Editing a nanobody against bacterial ribosomal protein bS20

The target was the bacterial small ribosomal subunit protein bS20: MPRIKSQIARLKTNQRDNVVNKTRKSQLKTAIKKFEAVLATNNKDEILKATKQVESVIDSTARTGTIHRNKASRTKSRIQKQINKIMGAK

The starting nanobody, numbered sequentially rather than by an antibody scheme, was: EVQLVESGGGVVQPGRSLRLSCAASGFIISLYRMHWVRQAPGKGLEWIGNIKDGGTTDYNPSLKSLVTISRDDSTNTLYLQMNSLRAEDTAIYYCARDNDPFNEDEDFDPDGVSWGKGTLVTVSS

The two are predicted to dock like this:
């Protein structure tokens, strides 16, 4: 059962994280945030560029084992669904 | 900018059902773990449950039989269905987004989430 963390419990959880994993996950989180910001512009050309960029980072992160391939595939599928919605494609 | 706006709260009679909505903007809801949390008057936060990016849900065991969490990816909206409401279910209900879409920690961290504004549910006998 999930519990509401105390500050002490959160500090212990952070100490378990791998430094290399943190760096690669942070790069991926940044790429996702950038993509989400570009989506808000509704600029189709910029959205297509941002899609290629974020998918490249997702694939790279999965190749190094930082995230599971199933997570990478789900993330790309969700992004593609958003692109299809914005572009009017199926 | 991440925004979470809950709606659907109000006054309901005991025994009734209520569906709360959380409209998300500024992010793709299906990439993140999303939570429902409530706070009864004068009490601390009580975690209700979550839905993970893959669609799997987990619930507070004391509430599991009364609540259902769902998500509509096409409208970027999170839902909480509550059944057989009781006076003790009176609370402000919040949706929350886990800020780290890759967080594997199962515990809810109130400092690691983006909070909605809350919606008040009053169950009046």
């Amino acid at each position: 059962m999930p519990r509401i963390k105390s500050q002490i419990a959160r500090l212990k959880t952070n100490q378990r994280d791998n430094v290399v994993n943190k760096t690669r996950k942070s790069q991926l989180k940044t790429a996702i945030k950038k993509f989400e910001a570009v989506l808000a512009t509704n600029n189709k050309d910029e959205i297509l560029k941002a899609t290629k960029q974020v998918e490249s980072v997702i694939d790279s992160t999965a190749r190094t084992g930082t995230i599971h391939r199933n997570k990478a595939s789900r993330t790309k599928s969700r992004i593609q669904k958003q692109i299809n919605k914005i572009m009017g494609a199926k | 900018e991440v925004q979470l706006v809950e709606s659907g709260g109000g006054v309901v009679q005991p025994g009734r059902s209520l569906r709360l909505s959380c409209a998300a903007s500024g992010f793709i809801i299906s990439l993140y773990r999303m939570h429902w949390v409530r706070q009864a008057p004068g009490k601390g936060l009580e975690w209700i449950g979550n839905i993970k990016d893959g669609g799997t849900t987990d619930y507070n065991p004391s509430l599991k039989s009364l609540v259902t969490i769902s998500r509509d990816d096409s409208t970027n909206t999170l839902y909480l269905q509550m059944n057989s409401l009781r006076a003790e279910d009176t609370a402000i209900y919040y949706c929350a987004r886990d800020n780290d879409p890759f967080n594997e920690d199962e515990d809810f961290d109130p400092d690691g989430v983006s909070w909605g504004k809350g919606t008040l549910v009053t169950v009046s006998s």

All structures and outcomes here were computed predictions, with no experimental check.

The first variant combined F102->Y and D109->N in the binder's CDR3 and was predicted to bind more weakly than its parent, the starting design. Binder F102 had nestled among target L28, K29, I32, I67 and K71, while binder D109 lay against target K5. The variant could not be placed reliably on the target, so its contacts were unknown. A tyrosine hydroxyl may have been unwelcome in that largely greasy patch, but removing an acid beside a lysine could also have mattered.

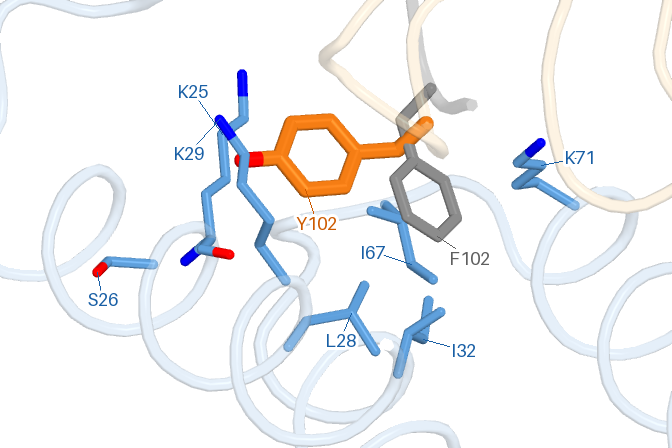
Binder edit F102->Y near target L28, K29, I32, I67 and K71, with the old side chain in gray, the new one in orange and target residues in blue. Throughout, dashed lines are the polar contacts of just the one model drawn; some don't hold up in repeat predictions, and the text doesn't count them.

Next came D98->E and E106->D, both in CDR3, which left predicted binding about the same. Binder position 98 had no consistent partner with either acid, and position 106 only grazed target P2 before and after. Keeping the charge and adjusting length by one carbon apparently mattered little so far from the main contacts. The parent was kept.

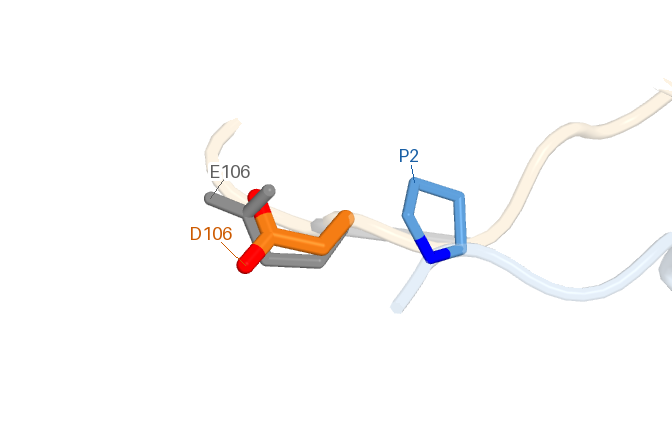
Binder edit E106->D beside target P2.

Pairing Y32->H in CDR1 with D105->L in CDR3 was expected to reduce affinity sharply. In the parent, Y32 had rested against target E36 and hydrogen bonded to it, and binder D105 had formed a salt bridge with target K5. No trustworthy complex emerged for the variant. Histidine has a shorter reach than tyrosine and leucine cannot pair with a charge, so either edit could have removed a useful polar interaction.

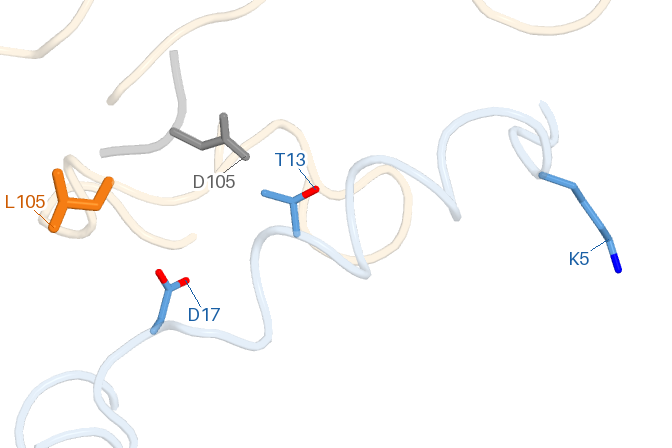
Binder edit D105->L with target K5, T13 and D17.

A variant with S30->R in CDR1 and D107->I in CDR3 was predicted to bind far worse. Binder S30 had sat against target R78, sharing a backbone hydrogen bond with it, while binder D107 had hydrogen bonded to the backbone of target R3 and touched target K5. The new arrangement was too uncertain to read. Putting an arginine beside target R78 plausibly brought crowding and repulsion, and isoleucine could not replace the aspartate's hydrogen bond.

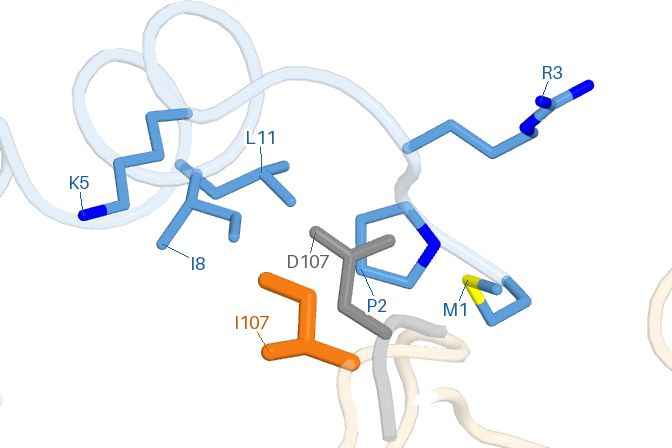
Binder edit D107->I with target R3, K5, I8 and L11.

The edits L31->F in CDR1 and E106->Y in CDR3 were together predicted to impair binding. Binder L31 had leaned on target T75 and R78, whereas binder E106 had hardly reached target P2. A rigid ring may have been too bulky at position 31, although with two edits and no dependable model of the complex, that remained a guess.

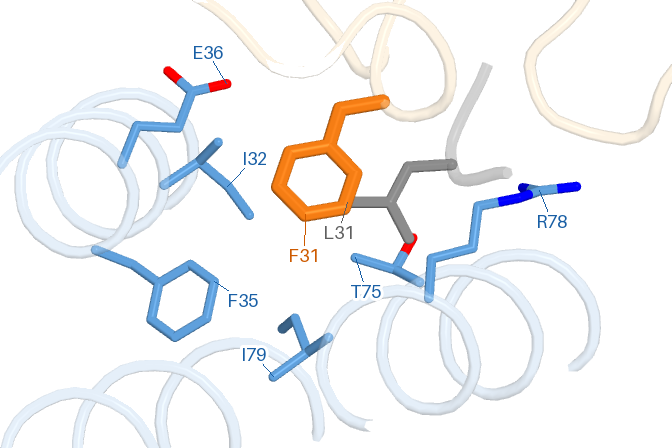
Binder edit L31->F among target I32, F35, T75, R78 and I79.

With I28->Y in CDR1 and D111->Y in CDR3, the nanobody was predicted to bind much more weakly. Binder I28 had fitted against target F35, L39 and Q82, with a backbone hydrogen bond to target E36. Binder D111 had no lasting contact. The variant found no convincing placement. The simplest inference was that tyrosine fitted poorly where a branched aliphatic residue had covered a hydrophobic patch, though losing an acid against this basic target may have contributed.

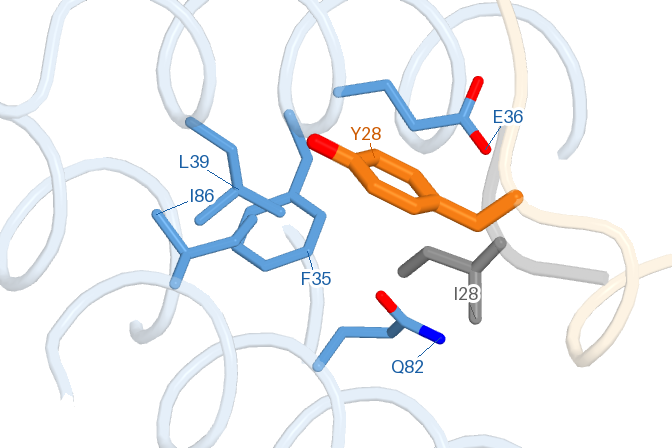
Binder edit I28->Y with target F35, E36, L39 and Q82.

Introducing S30->G in CDR1 and G54->D in CDR2 was predicted to strengthen binding. Binder G30 no longer pressed against target R78 but kept the backbone hydrogen bond. Binder D54 settled against target R74, which the glycine had only brushed, and binder framework residue D73 gained a salt bridge with target R78. Trimming the serine may have given that arginine room to reach the acid, and extra negative charge probably suited this basic surface. Neither edit was tested alone, and both were carried into the new parent.

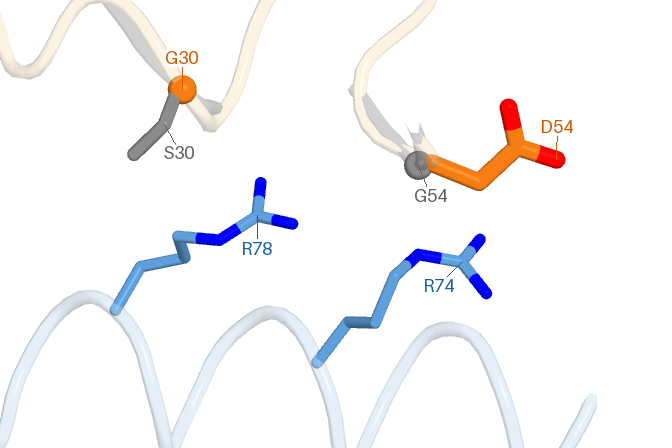
Binder edits S30->G and G54->D with target R74 and R78.

On that background, L31->I in CDR1 and D107->E in CDR3 were expected to enhance affinity. Binder I31 kept the contacts with target T75 and R78, reached target I32 as well, and gained a backbone hydrogen bond to target K71. Binder E107, in contrast, gave up the aspartate's contacts with target R3 and K5. Isoleucine branches closer to the backbone than leucine, and its added contacts made a better fit at position 31 the likelier explanation. This variant became the parent.

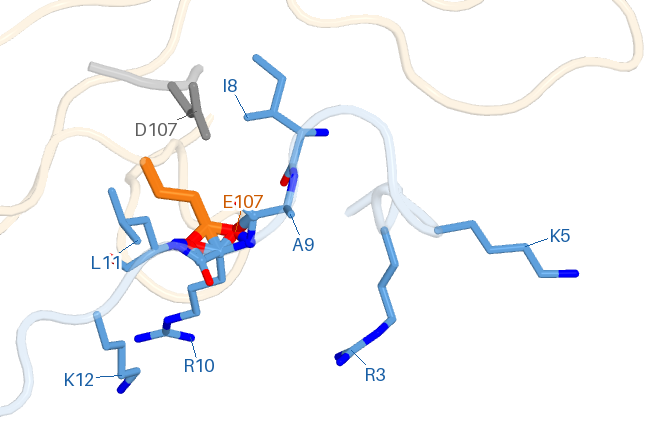
Binder edit D107->E with target R3, K5, I8 and R10.

The CDR3 pair P101->E and E107->D was predicted to weaken binding. Binder E101 preserved the proline's contact with target K29 and backbone hydrogen bond to target K71, and binder D107 again engaged target R3 and K5. Elsewhere, binder I28 and D73 gained contacts, but binder F102 came away from target I32 and binder D53 no longer lay snugly against target R74. Proline restricts the backbone, so replacing it may have loosened the loop that presented F102.

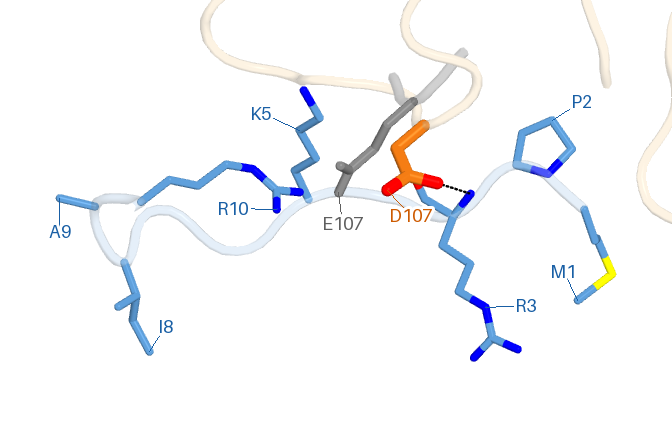
Binder edit E107->D with target P2, R3, K5 and I8.

When E107->D was instead combined with D58->Y in CDR2, predicted affinity was essentially unchanged. Neither residue at binder position 58 engaged the target consistently, and binder D107 this time only skimmed target R10. Aspartate at 107 thus seemed tolerable, which pointed toward the lost proline as the previous variant's problem. The parent stayed as it was.

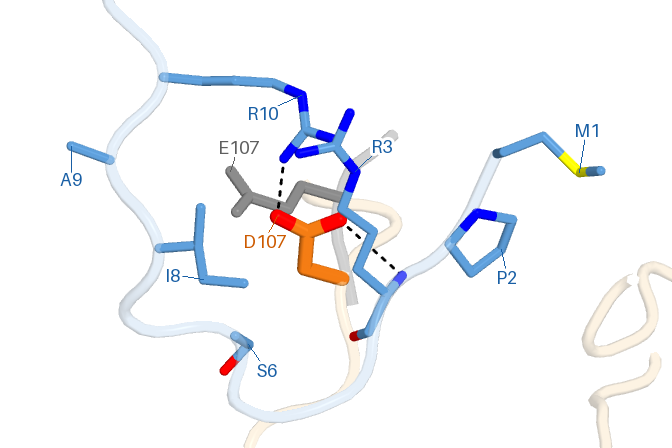
Binder edit E107->D with target R3, S6, A9 and R10.

Lengthening two acids, D53->E in CDR2 and D100->E in CDR3, was predicted to impair binding severely. Binder D53 had formed salt bridges with target K71 and R74, whereas E53 paired with target R74 and R78. Binder D100 had held a salt bridge with target K29, but E100 made only glancing contact with target K29 and K33. Despite some new packing by binder I28 and D73, the backbone hydrogen bonds from binder I31 to target K71 and from binder S74 to target K85 disappeared. Since charge was conserved, side chain length appeared critical at one or both sites.

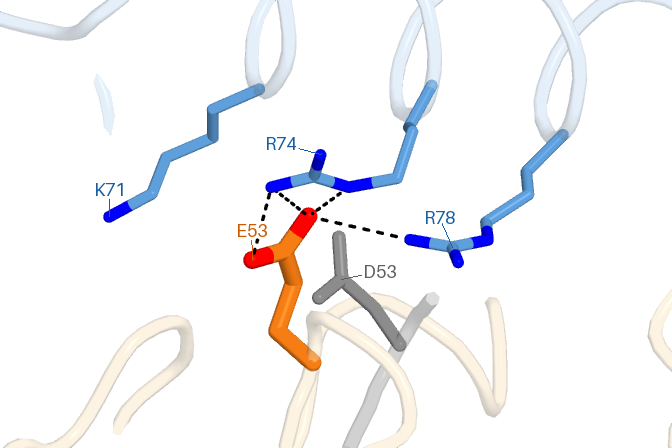
Binder edit D53->E with target K71, R74 and R78.

The variant carrying I31->L in CDR1 and E107->G in CDR3 was predicted to bind worse. Binder L31 still met target T75 and R78 but lost the contact with target I32 and the backbone hydrogen bond to target K71. Binder I28 also slipped off target I79. Binder G107 scarcely touched target L11, where the glutamate had had no regular partner. This supported a preference for isoleucine at 31, although glycine could also have made CDR3 floppier.

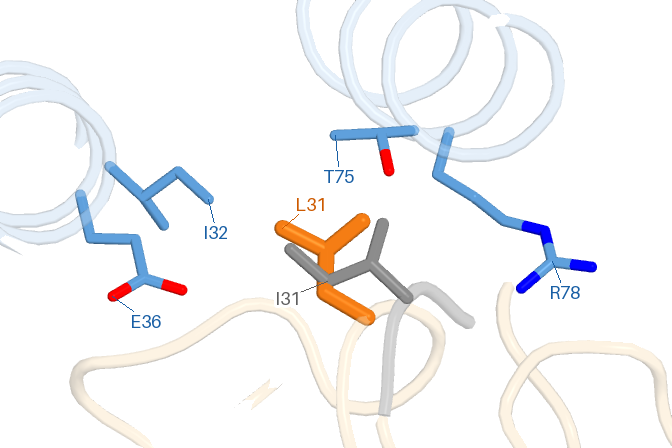
Binder edit I31->L with target I32, E36, T75 and R78.

Placing two charges in CDR1, I31->E and Y32->R, was expected to reduce affinity greatly. The parent had used I31 to cover target I32 and T75, and its Y32 to hydrogen bond with target E36. The variant gave no reliable binding geometry. Arginine might look like a natural partner for target E36, but it differs from tyrosine in shape and flexibility, and burying glutamate against a hydrophobic residue was probably costly.

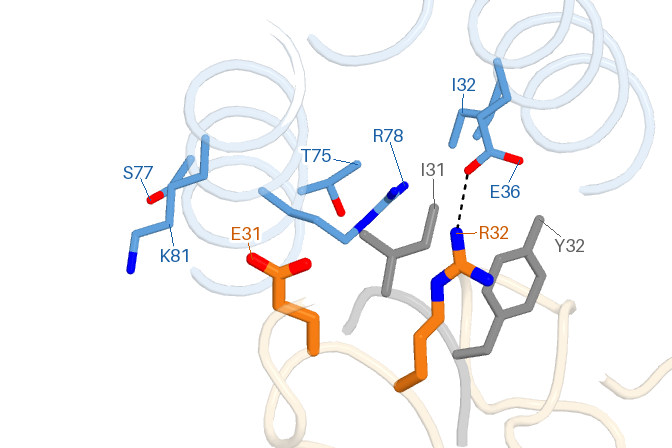
Binder edits I31->E and Y32->R with target I32, E36, T75 and R78.

Making G26->H in CDR1 and D105->Y in CDR3 was predicted to weaken binding. Binder G26 had only grazed target E36, while H26 rested on target A40. Binder D105 had no stable contact in this parent, and Y105 just brushed target Q15. The nanobody shifted on the target, bringing binder F27 against target E36 but losing the packing of binder D53 on target R74 and of binder P110 on target I4. Added bulk at the rim may have displaced better contacts.

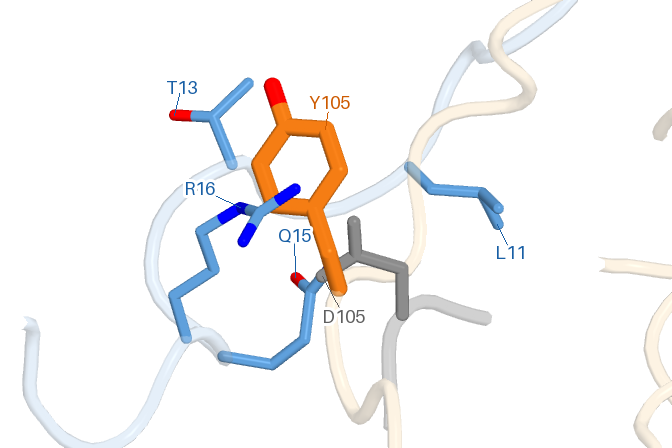
Binder edit D105->Y with target L11, T13, Q15 and R16.

With D53->Y in CDR2 and D100->E in CDR3, the design was predicted to bind far more weakly. Its position on the target was unresolved, but tyrosine could not have reproduced the salt bridges from binder D53 to target K71 and R74. The longer acid at 100 may again have missed target K29. Because both variants at position 53 also carried D100->E, the two positions' effects could not be separated.

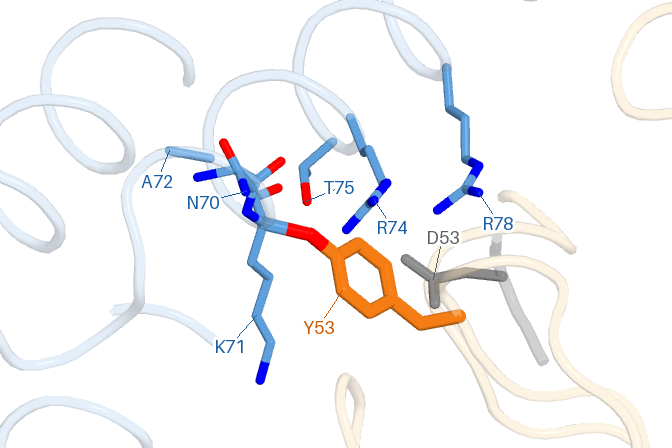
Binder edit D53->Y with target K71, R74, T75 and R78.

A variant with F102->L and E106->P, both in CDR3, was predicted to bind more tightly. Binder L102 kept the phenylalanine's contacts with target L28, K29 and I67, gave up target I32 and K71, and picked up target K25. Binder P106 made a backbone hydrogen bond with target R3, where the glutamate had made no persistent contact. Binder D53 packed less closely on target R74 but kept the salt bridge. Leucine may have suited the patch better, proline may have steadied the loop, or both. Both edits were kept.

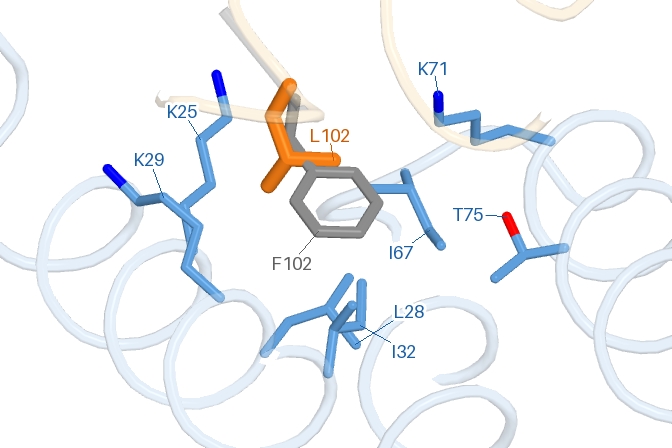
Binder edit F102->L among target K25, L28, K29, I32, I67 and K71.

That variant was the best overall and was predicted to bind far better than the starting design. It carried S30->G, L31->I, G54->D, F102->L, E106->P and D107->E, giving this sequence: EVQLVESGGGVVQPGRSLRLSCAASGFIIGIYRMHWVRQAPGKGLEWIGNIKDDGTTDYNPSLKSLVTISRDDSTNTLYLQMNSLRAEDTAIYYCARDNDPLNEDPEFDPDGVSWGKGTLVTVSS

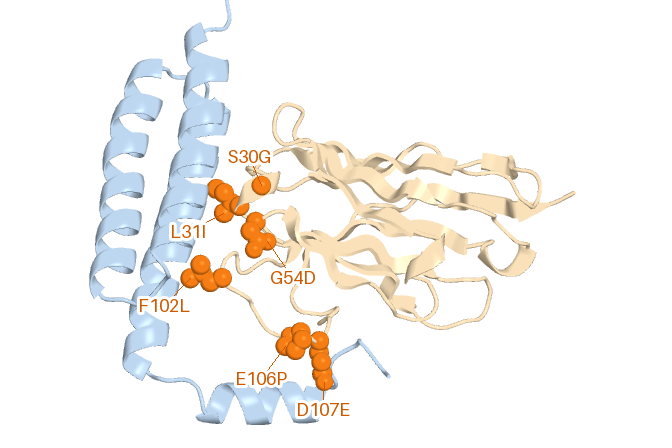
The whole final complex, with the target in pale blue, the binder in pale orange and side chains that differ from the start as orange spheres.

Taken together, the predictions favored aliphatic side chains on the target's helices: binder I28 against target F35, L39 and I79, binder I31 against target I32 and T75, and binder L102 against target L28 and I67. Around these they favored short acids facing basic residues, with binder D53 at target K71 and R74, binder D54 at target R74, binder D73 at target R78 and binder D100 at target K29. The preferred binder also had tyrosine at 32 to hydrogen bond with target E36, glycine at 30 beside target R78, and prolines at 101 and 106 in CDR3. Side chain contacts with the target's N-terminal stretch came and went, and seemed less important.

Since edits always came in pairs, what to avoid was also an inference. The predictions disfavored variants that put aromatic rings at binder positions 28, 31 or 53, a hydroxyl on the ring at 102, arginine at 30 or a charge at 31. They likewise went against variants that replaced binder Y32 or P101, added bulk at 26 and 105, or lengthened the aspartates at 53 and 100, even with the charge preserved.